The target was RNF181, an E3 ubiquitin-protein ligase. Its binding site combined a leucine-rich helical stretch near the N terminus with loops and a helix in the RING region.

Target sequence: MASYFDEHDCEPTEGSTPFSQANNLLLQLARMLMEQGPELELDLTSLAPGERQAPPASKAAVESLKAAQISPSQAAKGASCPVCLAEFDEYEFVKVMPCQHKFHPSCILPWLSKTNSCPVCRHELPTDDPEYEEARKEKERAKEREAQLDALHNSMYG

The starting design was an 85-residue, three-helix minibinder: SRAIRILRESIRIAKRAYKIAKRGGIDDLELIRMFIILIRRALSIARRLIYRNGSSHEKNLLSFQLMSLHKRFERLYREAQRKQQ

Modelled complex:
Amino acid sequence: MASYFDEHDCEPTEGSTPFSQANNLLLQLARMLMEQGPELELDLTSLAPGERQAPPASKAAVESLKAAQISPSQAAKGASCPVCLAEFDEYEFVKVMPCQHKFHPSCILPWLSKTNSCPVCRHELPTDDPEYEEARKEKERAKEREAQLDALHNSMYG
Amino acid sequence: SRAIRILRESIRIAKRAYKIAKRGGIDDLELIRMFIILIRRALSIARRLIYRNGSSHEKNLLSFQLMSLHKRFERLYREAQRKQQ
Repeated sequence: MASYFDEHDCEPTEGSTPFSQANNLLLQLARMLMEQGPELELDLTSLAPGERQAPPASKAAVESLKAAQISPSQAAKGASCPVCLAEFDEYEFVKVMPCQHKFHPSCILPWLSKTNSCPVCRHELPTDDPEYEEARKEKERAKEREAQLDALHNSMYG
Repeated sequence: SRAIRILRESIRIAKRAYKIAKRGGIDDLELIRMFIILIRRALSIARRLIYRNGSSHEKNLLSFQLMSLHKRFERLYREAQRKQQ
């Protein structure tokens, strides 16, 4: 009984209680977002070109995403959805991208309706945009050429 | 981009704070409310970046993550309200 109140009222170790830890994080967040406001406003008013936005993943690619259940081991390790940042529950069904990253269906499906790539590693799914698919194929050919040149370079010296 | 770095770090801080608050059973309404206010400010920054500078993979991901954190802190706030009624 008495130790319960003493723990709540102790001041010397701010980082040791959940409340103290959360309060310290609140102050860090506030300094970052509030104290840099004028400087951040200048950054937000500068003209910078956006990225060329990739199209959504094709309907077929989204429908063919594999499902898996989260194992107790994965849940115990704190596996989480990279989109919503929430940890998975044991045996929860998730969508698995070909790159093997895992997501809640309610998180990855809206994401892929906007853009065709994995939120984590940018692995791309097919799209229904013919121009984009042609550019994607050329990017893959360029990557293969680079790998061939690297292999040749290493064999010459080594 | 300074704004991108600020958003990225804000998400890191808010994610850790949510984890601590959830696991530690924090039900202090004012503390939770202050996180919600700050996450909304980060969301406003992300939306302005997209509106003014165009979207990108990173900007879209940051926006999705901030929205998710916002919803989770709002849920935490509602749970804390129920405990005090």

All structures and binding effects here were computed, and would need confirming by experiment.

## Variant 1: I45V

The I45V variant was predicted to bind much like the starting design, which remained the reference, the design to beat. In binder helix 2, Ile45 had rested against target Leu40, whereas the shorter valine only grazed target Leu40 and Leu44. Close packing here was apparently not essential.

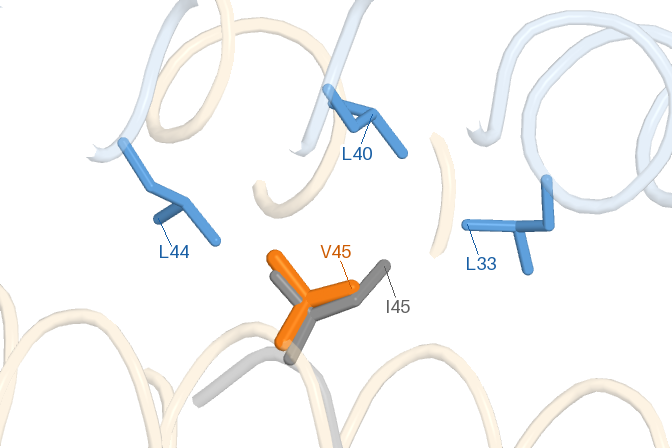
I45V beside target Leu33, Leu40 and Leu44, with the old side chain gray, the new one orange and target residues blue. The close-ups each come from a single predicted structure, whose polar contacts are dashed; only those that persist from model to model count as bonds in the text.

## Variant 2: R48D and Q65V

With R48D and Q65V present, the binder's hold was expected to loosen. Aspartate could not keep binder Arg48's salt bridge to target Glu41. In helix 3, valine touched target Val83 but had no side-chain donor to replace binder Gln65's hydrogen bond to the target's Pro82 backbone. Either loss could have mattered.

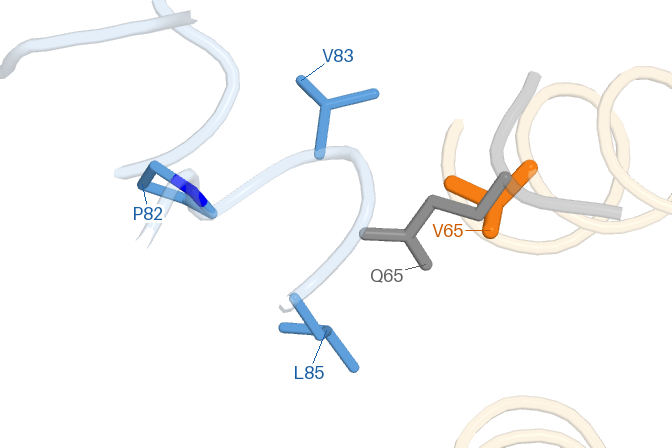
Q65V with target Pro82, Val83 and Leu85.

## Variant 3: K15R and R52L

Under K15R and R52L, the modelled interface became stronger. In binder helix 1, Arg15 kept lysine's packing against target Leu85 and added hydrogen bonds to that residue's backbone and to target Ser80. Binder position 52 made little contact before or after. Arginine's multiple donors offered a plausible explanation, although neither replacement was tested alone. Both were carried forward.

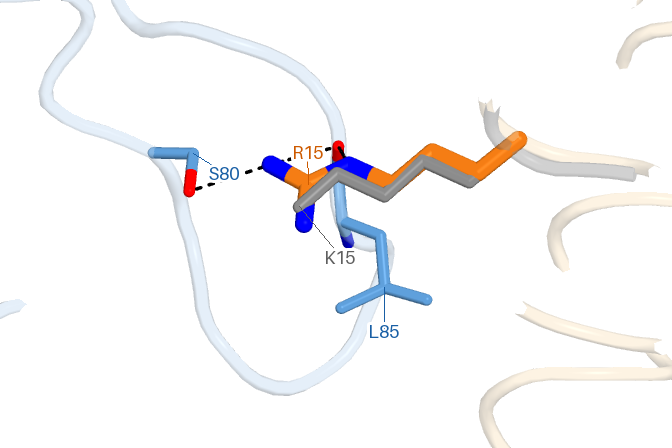
K15R with target Ser80 and Leu85.

## Variant 4: N53H and H57N

With N53H and H57N, the computed association seemed to deteriorate. Binder His53 found new hydrogen bonds to the target backbone, but binder Asn57 lost histidine's packing against target Pro119 and its backbone hydrogen bond to target Glu51. Removing that ring may have outweighed the gains.

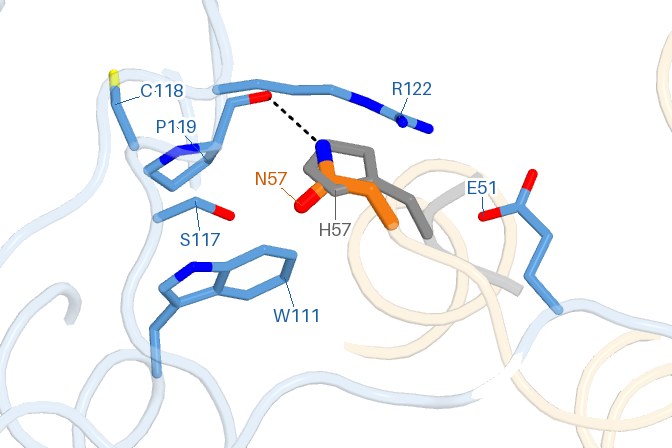
H57N with target Glu51, Trp111, Pro119 and Arg122.

## Variant 5: R16Y and H57K

Calculations indicated that R16Y with H57K strongly disfavored complex formation. Binder Tyr16 lay against target Leu25, as arginine had. Binder Lys57, however, kept no stable contact, and the binder shifted position. A flexible, positive side chain may have been ill suited to the site beside target Trp111 and Arg122.

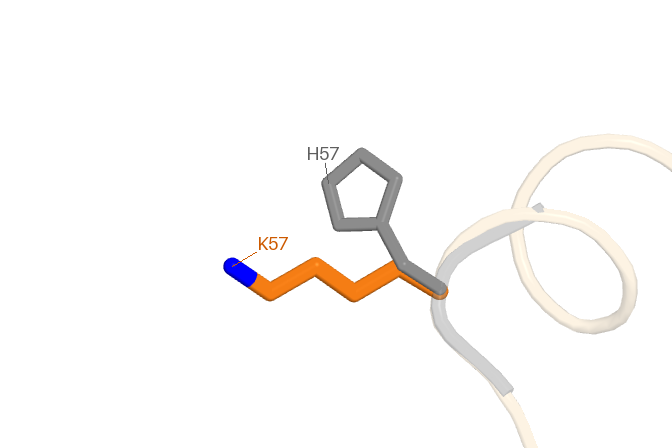
H57K, with the old binder overlaid on the new pose and no target residue near enough to draw.

## Variant 6: N53R and N60Y

Against the reference, N53R with N60Y was predicted to be weaker. Binder Arg53 exchanged hydrogen bonds to target Ser46 and Gly50 for a hydrogen bond and salt bridge to target Asp43. Binder Tyr60 retained target Trp111 and reached target Lys114. These reasonable-looking contacts did not explain the decline.

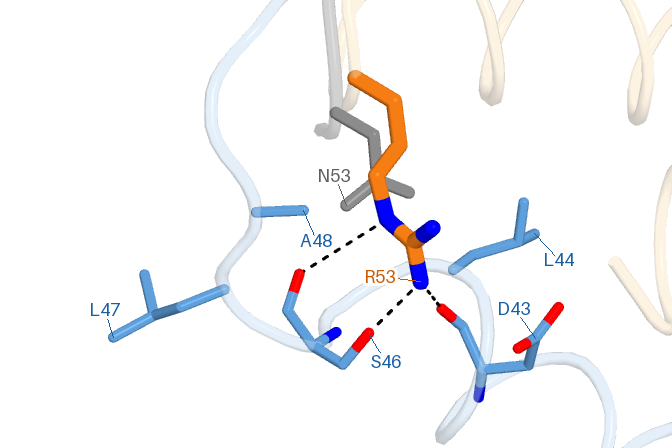
N53R with target Asp43, Leu44 and Ser46.

## Variant 7: R15H and F35M

The variant carrying R15H and F35M was about level with the reference in predicted binding, and was not kept. Binder His15 still touched target Leu85 but lacked arginine's hydrogen bonds, a warning against crediting those bonds for the earlier gain. Binder Met35 held target Leu26 and Leu29 while giving up phenylalanine's contacts with target Ala22 and Leu25.

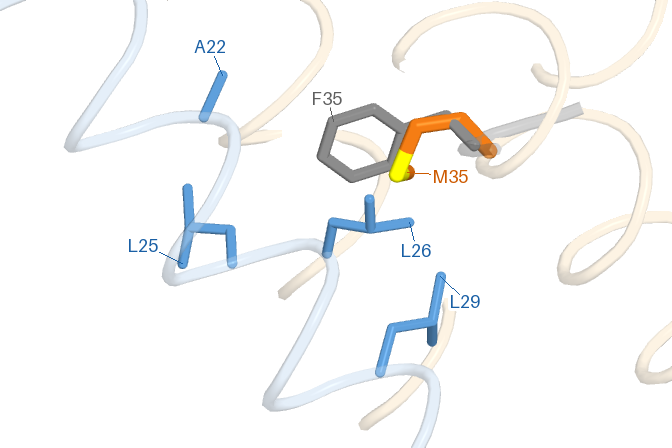
F35M with target Ala22, Leu25, Leu26 and Leu29.

## Variant 8: R16E and L31F

Once R16E and L31F were present, the binder's hold was expected to tighten. Binder Leu31 had touched target Phe19 and Leu26, and phenylalanine also reached target Ala22 and Asn23. Binder position 16 stayed against target Leu25 despite its reversed charge. The broader ring may have covered the helical surface better, though the charge change could also have contributed. Both entered the reference.

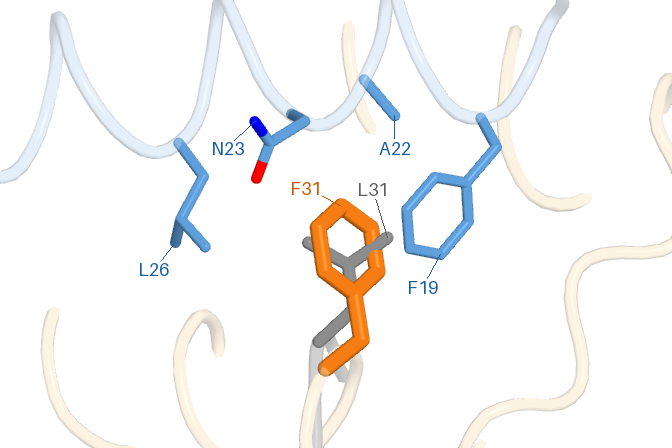
L31F with target Phe19, Ala22, Asn23 and Leu26.

## Variant 9: F35M and S55P

Under F35M and S55P, the modelled interface became neither stronger nor weaker, so the reference stood. Binder Met35 again lost target Leu25. In the binder loop, Pro55 preserved serine's backbone hydrogen bond with target Glu51, consistent with proline's ability to accept such a bond through its carbonyl.

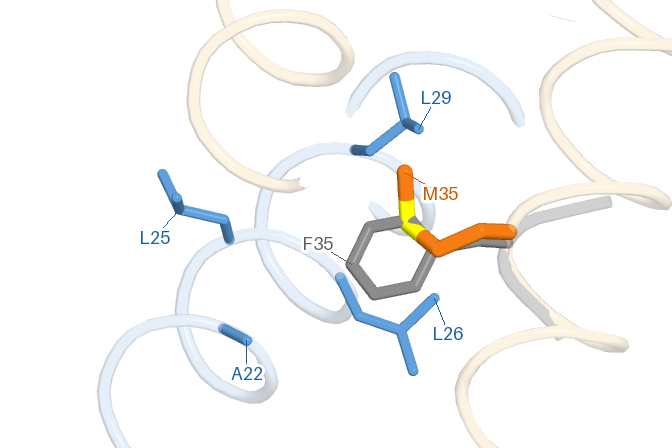
F35M near target Ala22, Leu25, Leu26 and Leu29.

## Variant 10: E9M and L52W

With E9M and L52W, the predicted association deteriorated sharply. Binder position 9 switched from target Met32 to Leu33, while the bulky binder Trp52 merely brushed target Leu44 and Leu47. Elsewhere, binder Phe31 lost target Phe19. The added hydrophobic bulk bought little packing, but the size of the decline remained unexplained.

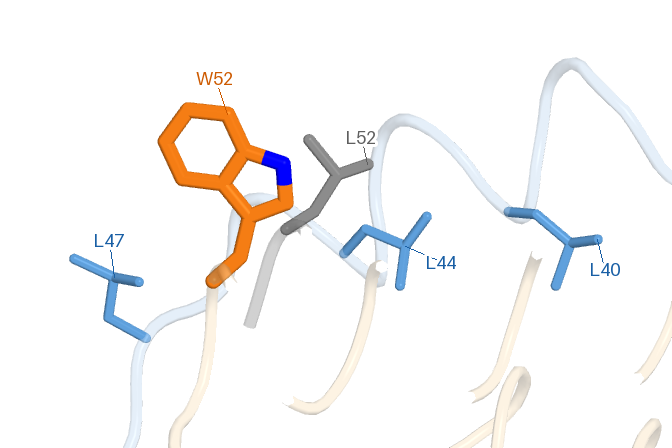
L52W with target Leu40, Leu44 and Leu47.

## Variant 11: Q65N

Calculations indicated that Q65N alone strongly disfavored complex formation. Binder Gln65 had hydrogen-bonded to the target's Pro82 backbone and leaned on target Leu85. Asparagine only skimmed target Val83, and binder positions 15, 53 and 55 also lost hydrogen bonds. The same amide, on a chain one methylene shorter, probably could not reach its partner.

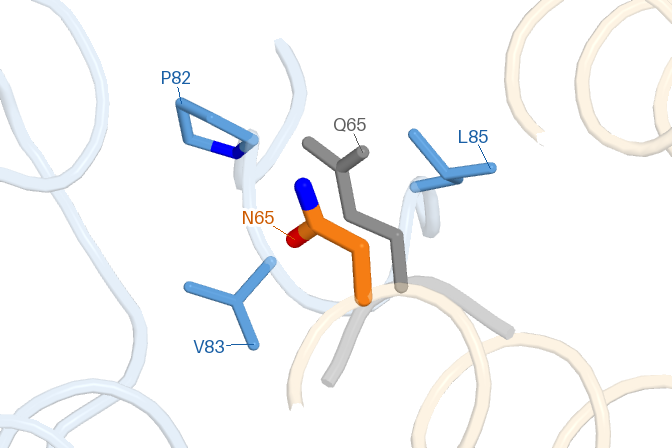
Q65N with target Pro82, Val83 and Leu85.

## Variant 12: H57S and L61W

Compared with the reference, H57S with L61W was computed to be far weaker. Binder His57 and Leu61 had both nestled against target Trp111. Neither replacement did so, and the binder moved on the target. Shrinking one side chain while enlarging its neighbor may have spoiled their shared fit.

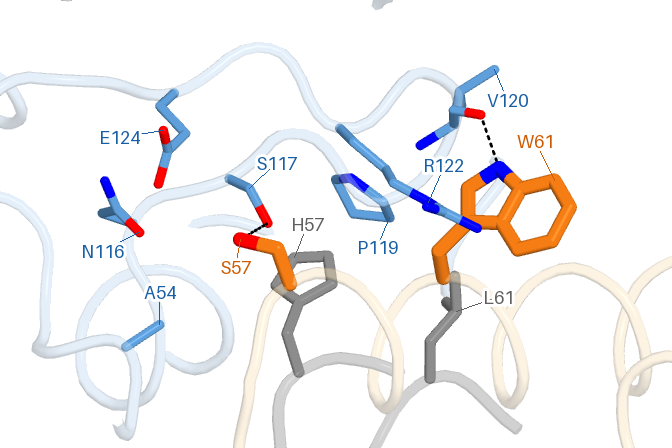
H57S and L61W with target Ser117, Pro119, Val120 and Arg122.

## Variant 13: D28V and R48V

The variant with D28V and R48V was predicted to be a weaker binder than the reference. Neither position had firm target contacts in this comparison, before or after. The effect may have been indirect, since binder Ala17 lost target Leu25 and binder Phe31 lost target Phe19 and Asn23.

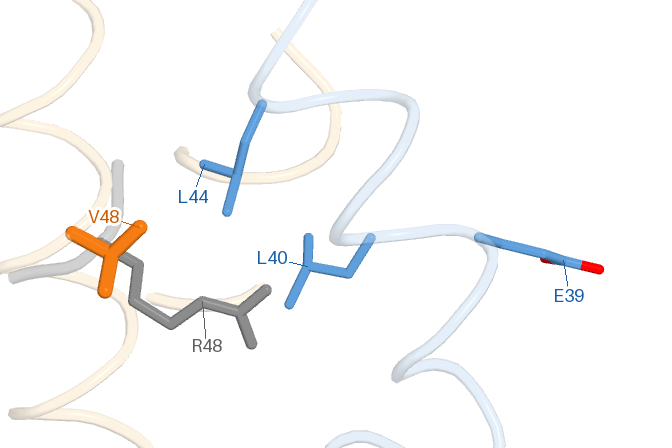
R48V with target Glu39, Leu40 and Leu44.

## Variant 14: S68A

Provided S68A was present, the binder's hold was expected to tighten. Both serine and alanine sat against target Cys84, and nearby binder Gln65 regained target Val83. In the reference, serine had made no hydrogen bond to the target, so removing its hydroxyl may have made this spot cheaper to bury. This variant became the reference.

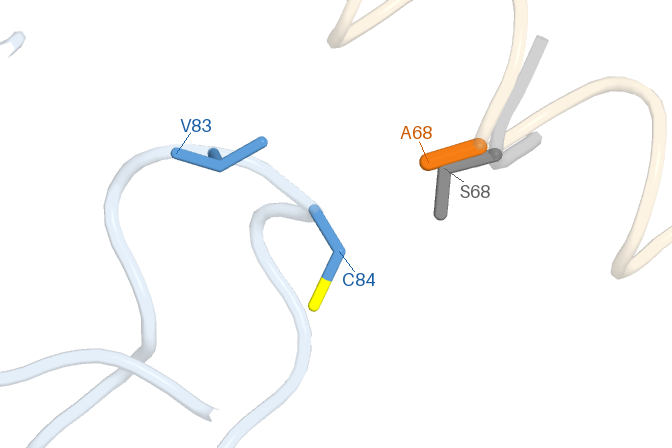
S68A with target Val83 and Cys84.

## Variant 15: L38R and R48I

Under L38R and R48I, the modelled interface became much weaker. Binder Leu38 had fitted among target Leu29, Ala30 and Met34, of which arginine kept only Leu29. Isoleucine removed the salt bridge that binder Arg48 made to target Glu41 in this reference. Charge on a nonpolar patch and the loss of an ion pair were both plausible costs.

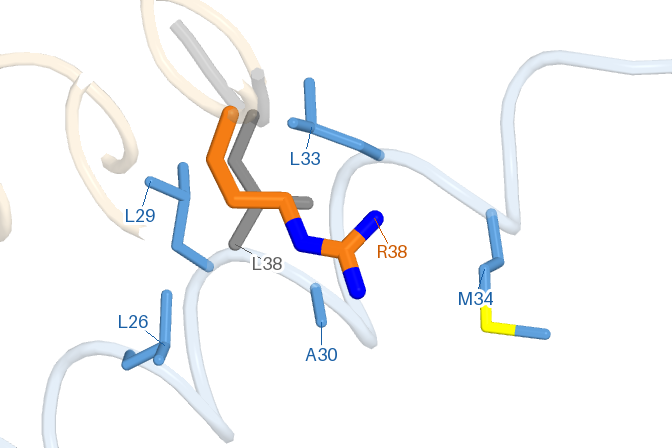
L38R with target Leu29, Ala30, Leu33 and Met34.

## Variant 16: F35M

With F35M alone, the computed association seemed to hold, and the reference was unchanged. Methionine again kept target Leu26 and Leu29 but not Leu25. A flexible hydrophobic chain apparently served about as well as an aromatic ring here.

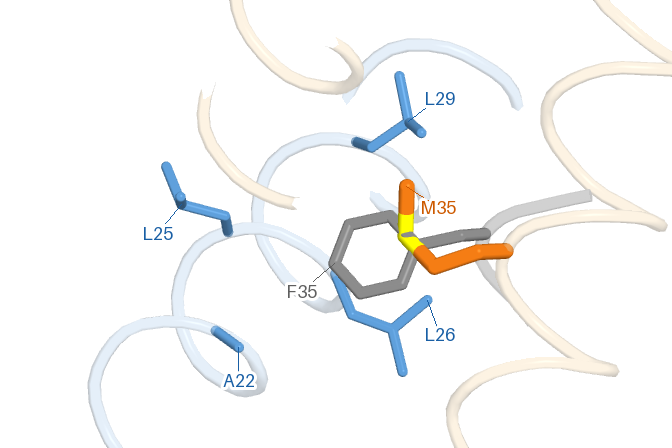
F35M beside target Ala22, Leu25, Leu26 and Leu29.

## Variant 17: N53Q and N60L

Calculations indicated that N53Q with N60L favored complex formation. In this reference, binder Asn53 had only grazed target Ala48, whereas the longer glutamine hydrogen-bonded to the backbone of target Asp43 and Leu44. Binder Leu60 kept target Trp111 and added target Thr115. Longer polar reach, better nonpolar packing or both may have helped, and the pair was kept.

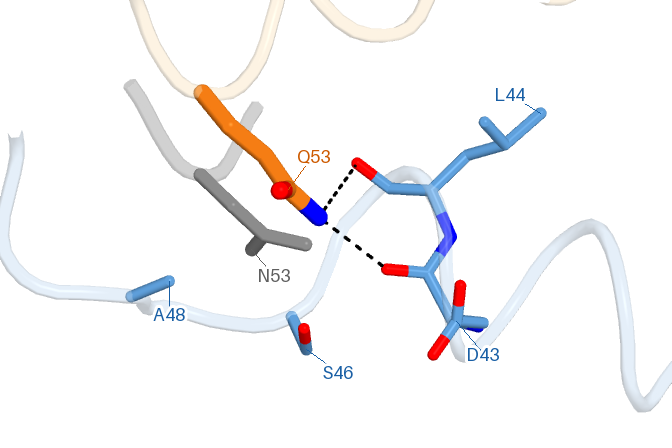
N53Q with target Asp43, Leu44, Ser46 and Ala48.

## The resulting design

The best design carried K15R, R16E, L31F, R52L, N53Q, N60L and S68A. It was predicted to bind far better than the starting design, with a confidently modelled interface.

Final sequence: SRAIRILRESIRIAREAYKIAKRGGIDDLEFIRMFIILIRRALSIARRLIYLQGSSHEKLLLSFQLMALHKRFERLYREAQRKQQ

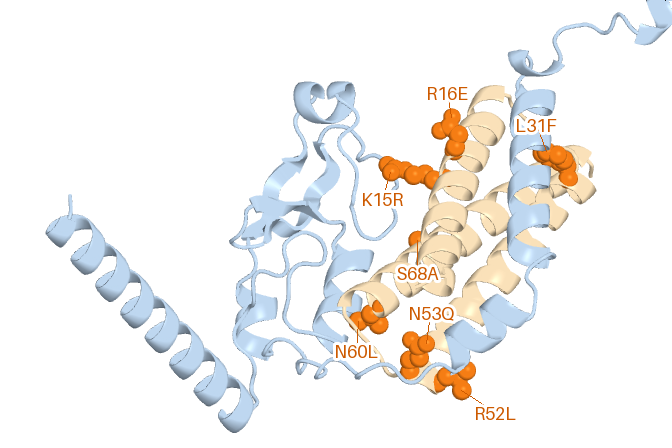
The final complex, with the target pale blue, the binder pale orange and side chains differing from the start as orange spheres.

Along the target's leucine-rich stretch, the predictions favored hydrophobic binder residues: phenylalanine at 31, phenylalanine or methionine at 35, leucine at 38, and isoleucine or valine at 45. Around target Trp111, they favored binder His57, Leu60 and Leu61, alongside the untested Phe64. Exposed target backbone suited long hydrogen-bond donors, notably binder Gln65 and possibly Gln53 and Arg15, while target Cys84 suited the small, nonpolar binder Ala68.

The predictions argued against shortening binder Gln65, replacing binder His57 or Arg48, or placing charge at binder position 38. The preferences for Gln65 and Ala68 had the clearest support, because single replacements isolated them, whereas most others were inferred from pairs.